# A minibinder against a CAP domain-containing protein

The starting design was a 63-residue minibinder with three helices, set against a CAP domain-containing protein from Xanthocytophaga. All structures and binding outcomes here were predicted by computation, and none was measured.

Target, possibly one domain of a longer protein: MFVANKMCIYSYLISGFVLTSFFMVGCQKEEKDVEDMRSMLTLVNTIRTAGCQCGSDWIPPAQELTWNDTLSIAADNHATDMSKREYFDHISPEGTSPIQRAQQVGYSGLYIGENIARGYSSMQRVIDDWKASESHCKTMMDTLYTEMGAGRSETYWVQEFGSR

Starting binder: MEDLFPPYTLEELYELFHKFLLEEGYAGNMEDAIKDFFKYLGLPPPTKEQYRVFYEYLKEHRQ

Predicted starting complex, target first:
């Protein structure tokens, strides 16, 4: 019930039973979730700077990406939509594409790449499986992209890559 | 560029590609996107040189 924050709250106990408000929930969760998703950038950049065998093609080292908060919002929105409405596709049931979703949250670039995954609880496993998949690996290594964001909802994971 | 992409110039292809991305909502990697774009225009699949030249043009002109 008391939410939001730590305003907490808490001074009733001594002076008596005056009031109490315990609203400390969630702050750690939000902070942890943000930190987890930025770790995705580090993992992708490790792969990019080393070069990667994507299926039968060796892709040489690529420049590191930077984090983009707008792309991360788009990624989080799509992961949440897929998990809430139980579908798994780059295109939403309404027909919106990754480029359209990025534009809807204010991203100005036209070159969007997207990787999606479902059924994973570990970021490292998602990355390893994307790396082992030729098309996903090529998307992570694509030198047209200069920045990325990422999002997760339940076992659904999304990377959005872009160029401005 | 000379006649690498008949009947289109490279600049024409660039502008058409952006329209294609928006209208078709393409989301795959750029290799597949460019192949599908050539098919959308009624062109043969891009040769390795056509792909390389077009891809580098996109990189030089992003934003």
């Amino acid at each position: 019930m008391f939410v939001a924050n730590k305003m907490c709250i808490y001074s009733y106990l001594i002076s008596g039973f005056v009031l109490t408000s315990f609203f400390m929930v969630g702050c750690q969760k939000e902070e942890k979730d943000v930190e987890d998703m930025r770790s995705m950038l580090t993992l992708v950049n490790t792969i990019r700077t080393a070069g990667c065998q994507c299926g039968s093609d060796w892709i040489p080292p690529a420049q590191e990406l930077t984090w983009n908060d707008t792309l991360s919002i788009a990624a989080d929105n799509h992961a949440t939509d897929m998990s809430k409405r139980e579908y798994f596709d780059h295109i939403s049931p309404e027909g919106t594409s990754p480029i359209q979703r990025a534009q809807q949250v204010g991203y100005s670039g036209l070159y969007i790449g997207e990787n999606i995954a479902r059924g994973y609880s570990s970021m490292q496993r998602v990355i390893d499986d994307w790396k082992a998949s030729e098309s996903h690996c090529k998307t992570m290594m694509d030198t047209l992209y200069t920045e990325m964001g990422a999002g997760r909802s339940e076992t659904y994971w999304v990377q959005e890559f872009g160029s401005r | 560029m000379e006649d690498l992409f008949p009947p289109y110039t490279l600049e024409e292809l660039y502008e058409l590609f952006h329209k294609f991305l928006l209208e078709e909502g393409y989301a795959g990697n750029m290799e597949d996107a460019i192949k599908d774009f050539f098919k959308y225009l009624g062109l043969p699949p891009p040769t390795k040189e056509q792909y390389r030249v077009f891809y580098e043009y996109l990189k030089e002109h992003r934003q």

The binder's first helix laid His18, Leu21 and Leu22 against target Leu110 and Tyr111. In the following loop, Ala27 met target His90 and Pro98. On the second helix, Met30 touched target Leu144, and Glu31 formed a salt bridge with target Lys138. The third helix and tail brought Leu58 and Arg62 to target Tyr111, while Tyr55, Lys59 and Arg62 hydrogen-bonded along the target loop from Asp142 to Leu144.

Each variant was built on the best design so far, called the baseline, and compared with it.

## The third helix and the salt bridge

For Leu58 to Tyr with Arg62 to Val, predicted binding was lower. Both original residues had rested on target Tyr111, and Arg62 had bonded to the backbone of target Thr143 and Leu144, which a valine side chain cannot do. The variant could not be placed reliably, and neither swap could be blamed individually.

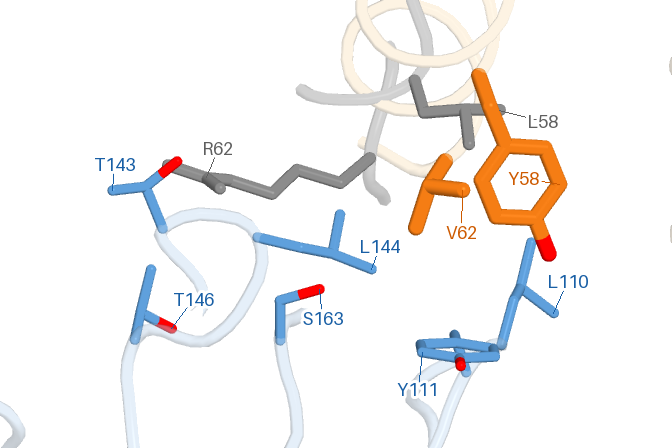
Leu58 to Tyr and Arg62 to Val, with old side chains gray, new ones orange, and target residues including Tyr111, Thr143 and Leu144 blue. Each close-up shows one of several predicted models, with close polar atoms joined by dashes; the description keeps to bonds found in a majority of the models.

Introducing Glu31 to Gly left predicted affinity about unchanged. The salt bridge to target Lys138 gave way to a glancing contact with target Asp142, and binder Leu22 left target Leu110. The bridge seemed dispensable in this design.

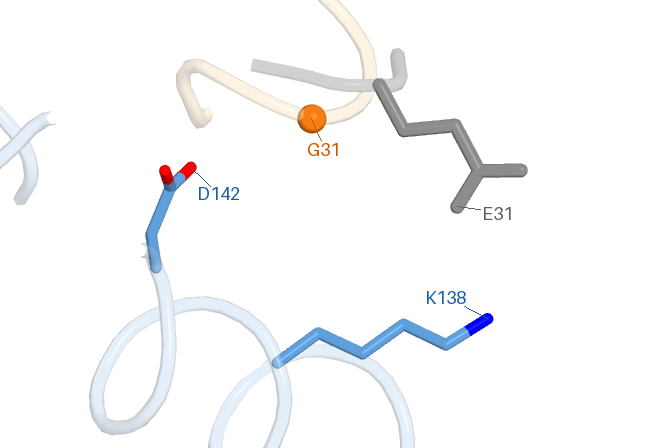
Glu31 to Gly, with target Lys138 and Asp142.

In the Glu31 to Ser variant, the modelled interaction was preserved. Serine likewise gave up the bridge and only grazed target Asp142, while binder Leu22 and Tyr55 lost some packing. A small polar side chain apparently offered no more than glycine.

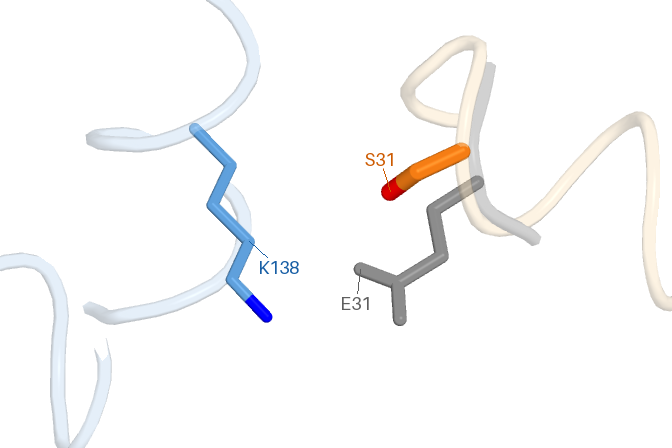
Glu31 to Ser, with target Lys138.

Leu58 to Trp brought a loss of predicted affinity. Leucine had fitted against target Tyr111, and no dependable pose emerged with tryptophan. Its double ring may have been too bulky for that space.

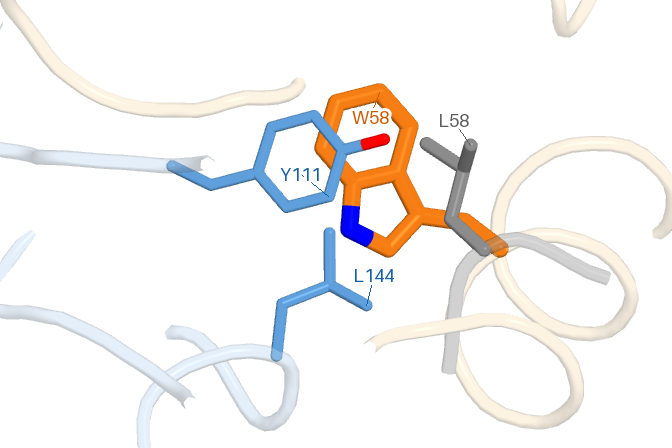
Leu58 to Trp, with target Tyr111 and Leu144.

For Tyr55 to Ser, predicted binding held steady. Serine lost tyrosine's hold on target Asp142, Thr143 and Leu144. Meanwhile the backbones of binder Gly28 and Asn29 gained hydrogen bonds to target Tyr145 and Thr139, perhaps compensating.

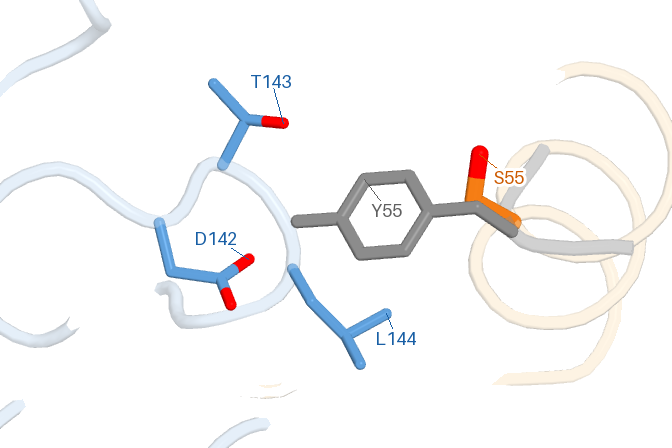
Tyr55 to Ser, with target Asp142, Thr143 and Leu144.

## The helices around target Tyr111

Introducing Leu21 to Phe and Asn29 to Gln made little difference to predicted affinity. Phenylalanine kept target Tyr111 and added Ile99, and glutamine leaned on target Ser135, which asparagine had only brushed. However, binder His18 lost target Tyr111 and binder Leu22 lost target Leu110, so gains and losses may have cancelled.

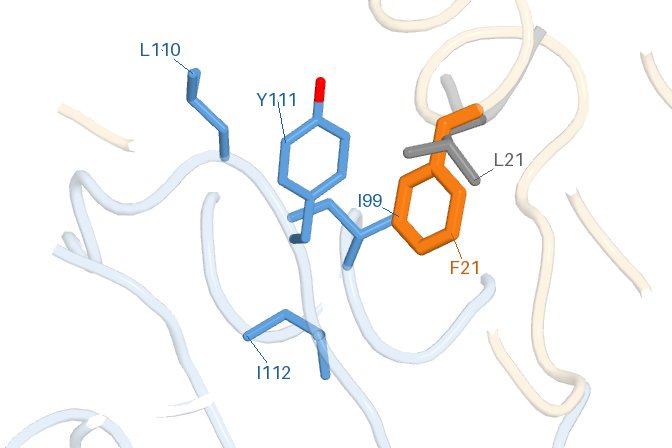
Leu21 to Phe, with target Ile99, Leu110, Tyr111 and Ile112.

In the variant combining Tyr55 to Thr and Leu58 to Tyr, the modelled interaction was greatly weakened, and no trustworthy pose remained. Threonine may have fallen short of target Asp142 while the new ring crowded target Tyr111. Neither swap was tried alone, but every variant with an aromatic residue at binder position 58 had fared worse.

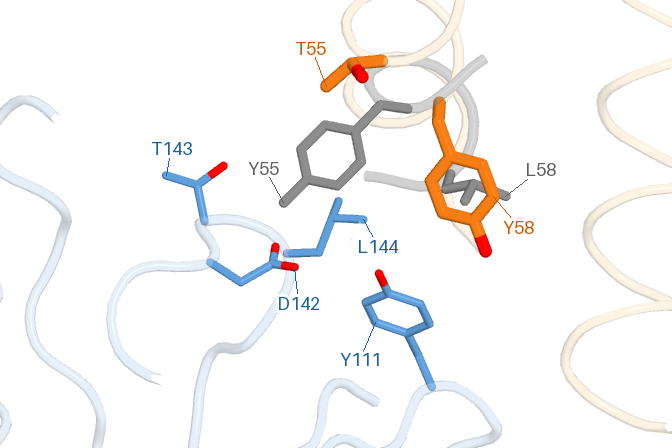
Tyr55 to Thr and Leu58 to Tyr, with target Tyr111, Asp142, Thr143 and Leu144.

Leu21 to Ile with Glu31 to Lys roughly matched the baseline in predicted affinity. Isoleucine lost contact with target Tyr111, and lysine could not bridge to target Lys138. New hydrogen bonds from the backbones of binder Ala27 and Gly28 to target Glu114 and Tyr145 may have offset this. The starting design was still the baseline.

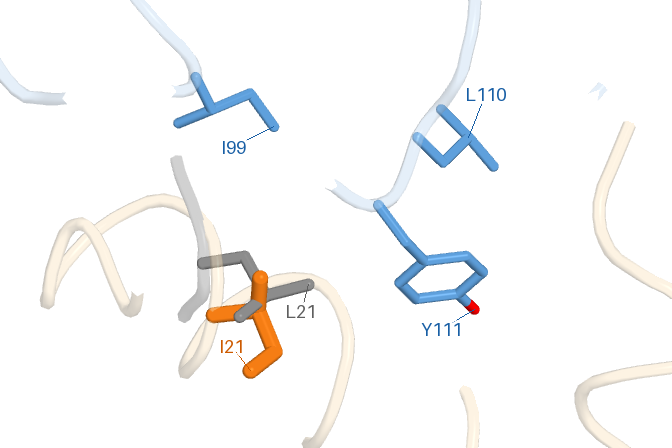
Leu21 to Ile, with target Ile99, Leu110 and Tyr111.

For Leu21 to Ala, predicted binding was higher, and this variant became the baseline. Where leucine had pressed on target Tyr111, alanine merely skimmed target Ser97 and Ile99. Some other contacts went too, but binder Leu22, Tyr26 and Gly28 gained hydrogen bonds to target Gln100, Ile112 and Tyr145, respectively. The small side chain plausibly let this stretch settle in a way that leucine, phenylalanine and isoleucine had not.

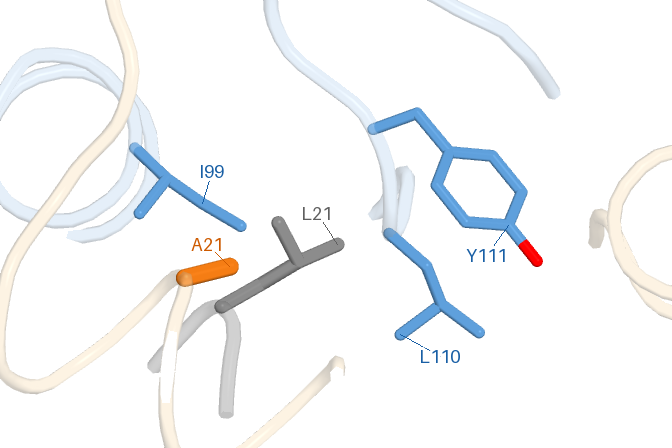
Leu21 to Ala, with target Ile99, Leu110 and Tyr111.

## Target Lys138, Asp142 and Tyr111

Introducing Glu31 to Lys into the Ala21 baseline decreased predicted affinity. Glutamate had bridged to target Lys138, despite lying near the negatively charged target Asp57. Lysine found no lasting partner, and binder Gly28 and Asn29 lost hydrogen bonds. Since glycine, serine and a paired lysine swap had been tolerated earlier, the bridge may have mattered more in the Ala21 arrangement.

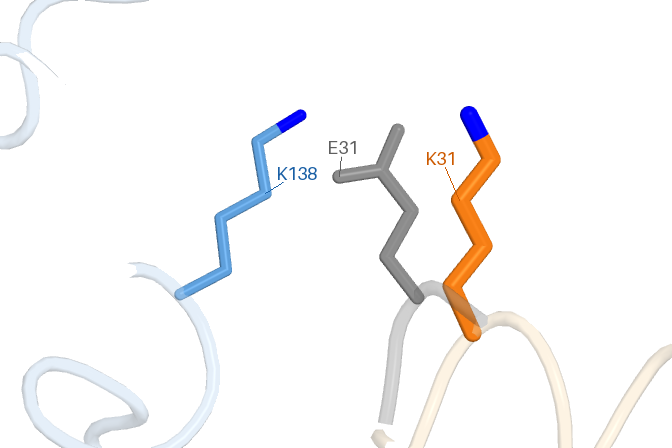
Glu31 to Lys, with target Lys138.

In the variant pairing Tyr55 to His with Leu58 to Met, the modelled interaction was strengthened, and both swaps joined Ala21 in the baseline. Histidine kept only tyrosine's hydrogen bond to target Asp142. Methionine retained leucine's contacts with target Tyr111 and also reached target Leu144, as a flexible, unbranched hydrophobic chain might. Among other shifts, binder Tyr14 gained a hydrogen bond to target Tyr111. The benefit could not be assigned to either swap alone.

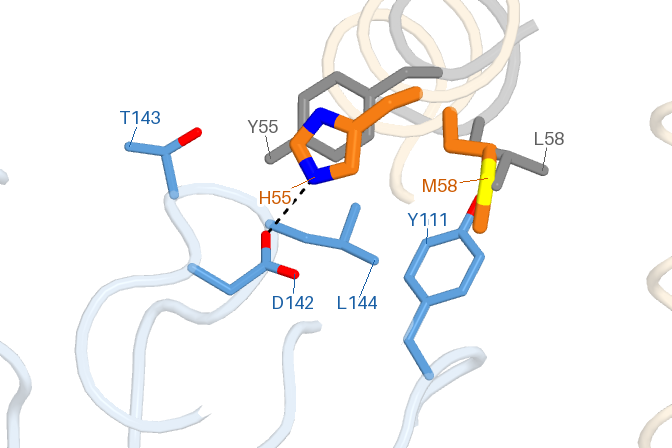
Tyr55 to His and Leu58 to Met, with target Tyr111, Asp142, Thr143 and Leu144.

Tyr14 to Gln brought a gain in predicted affinity and was carried into the baseline. Glutamine hydrogen-bonded to target Tyr111 as tyrosine had, while binder Met58 and Lys59 lost hydrogen bonds to target Tyr111 and Thr143. These contacts did not explain the improvement.

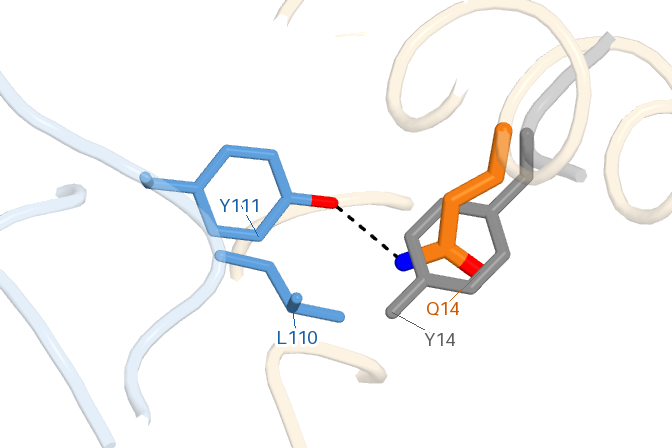
Tyr14 to Gln, with target Leu110 and Tyr111.

## The binder's loops and helix ends

For Asp3 to Glu with Glu11 to Lys, predicted binding was steady. Neither position engaged the target consistently before or after, which probably explained why even a charge reversal was tolerated.

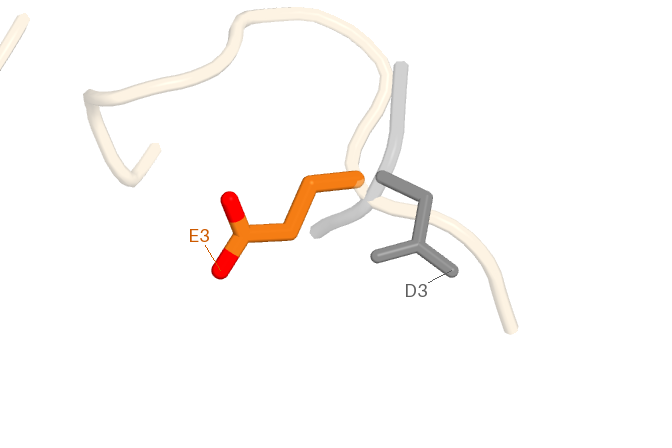
Asp3 to Glu, with no target residue near enough to draw.

Introducing Ala27 to Pro and Met58 to Glu sharply decreased predicted affinity and left the binder's placement uncertain. Alanine had touched target His90, and methionine had covered target Tyr111 and Leu144. Proline could have distorted the loop, and glutamate could have forced a charge against a hydrophobic patch; either or both might have been responsible.

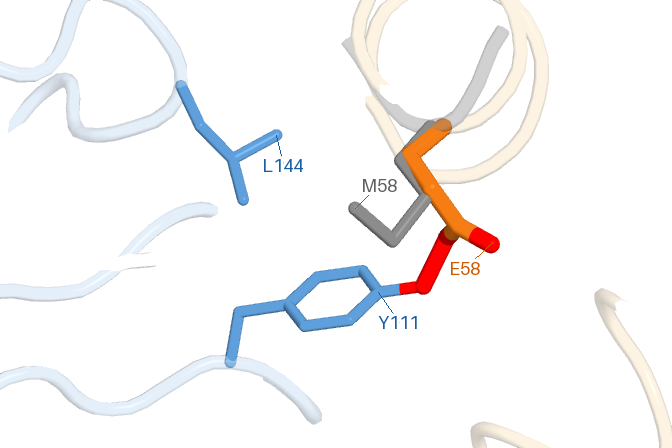
Met58 to Glu, with target Tyr111 and Leu144.

In the Leu43 to Met variant, the modelled interaction was preserved. One hydrophobic side chain replaced another at a loop position where neither made lasting contact with the target.

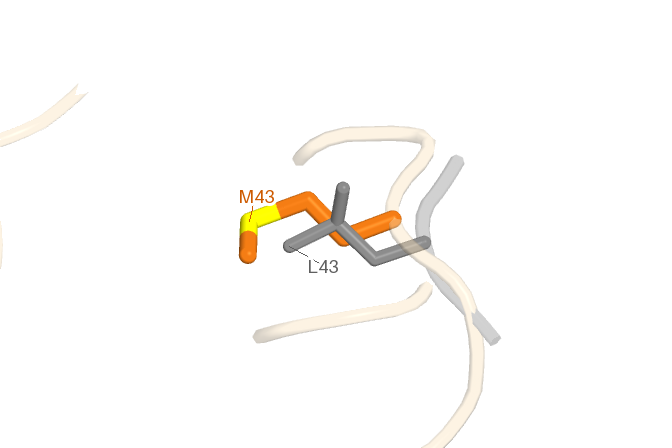
Leu43 to Met, with no target residue close enough to show.

His61 to Asn gave about the same predicted affinity. Although binder Arg62 next door was part of the interface, neither residue at position 61 held on to the target. Binder Leu22 regained target Leu110 without evident benefit.

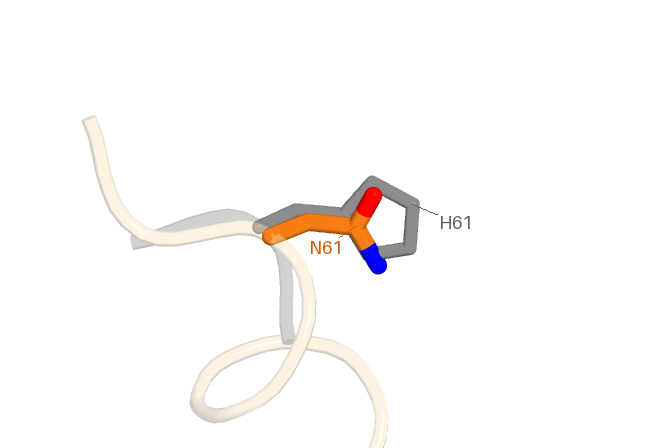
His61 to Asn, with no target residue within drawing range.

For Met1 to Gln with Asp3 to Glu, predicted binding stayed level. Neither the old nor the new residues touched the target steadily, suggesting that this end of the binder contributed little.

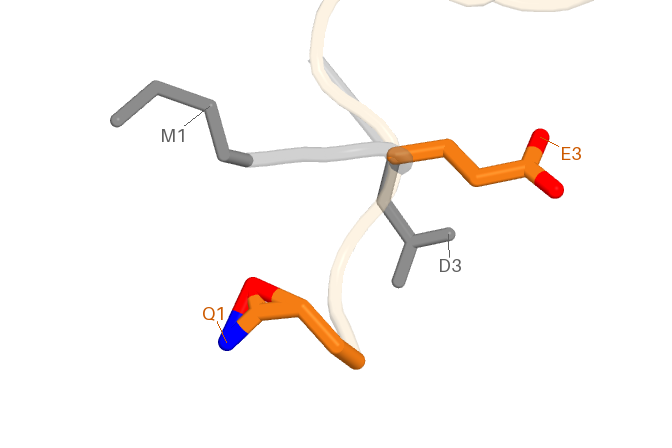
Met1 to Gln and Asp3 to Glu, with the old binder overlaid on the new pose and no target residue near enough to draw.

## The whole interface

The best design carried Tyr14 to Gln, Leu21 to Ala, Tyr55 to His and Leu58 to Met. Its predicted binding was far better than that of the starting design, and its interface was modelled with confidence.

Final binder: MEDLFPPYTLEELQELFHKFALEEGYAGNMEDAIKDFFKYLGLPPPTKEQYRVFHEYMKEHRQ

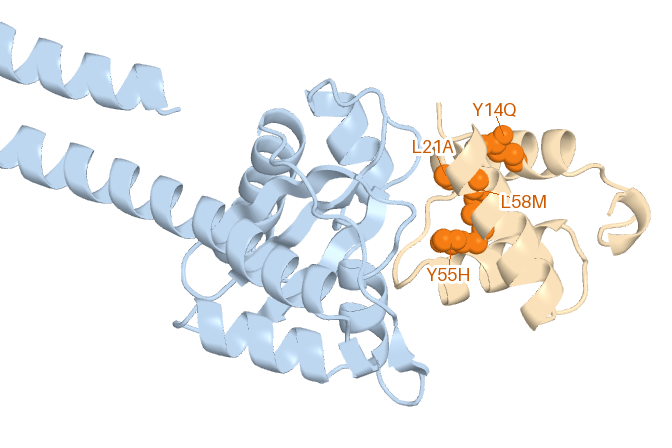
The final complex, with the target pale blue, the binder pale orange, and side chains that differ from the start as orange spheres.

The predictions favored a binder that surrounded target Tyr111, here with Gln14, Phe17, His18, Met58 and Arg62. At binder position 14 they preferred glutamine to tyrosine as a hydrogen-bonding partner. At position 21 they preferred a small alanine against target Ile99, with binder Leu22 and Tyr26 bonding to target Gln100 and Ile112 nearby.

Along the third helix, they favored the combination of a polar histidine at 55, facing target Asp142, and a flexible hydrophobic methionine at 58, spanning target Tyr111 and Leu144. Binder Arg62 bonded to the backbone of target Leu144, though its contribution was never isolated. Once Ala21 was present, glutamate was preferred to lysine at binder position 31, opposite target Lys138.

The predictions argued against that charge reversal in the Ala21 design, and against tryptophan at binder position 58. Tyrosine or glutamate at 58, proline at 27, threonine at 55 and valine at 62 also deserved caution, although each was seen only in paired swaps.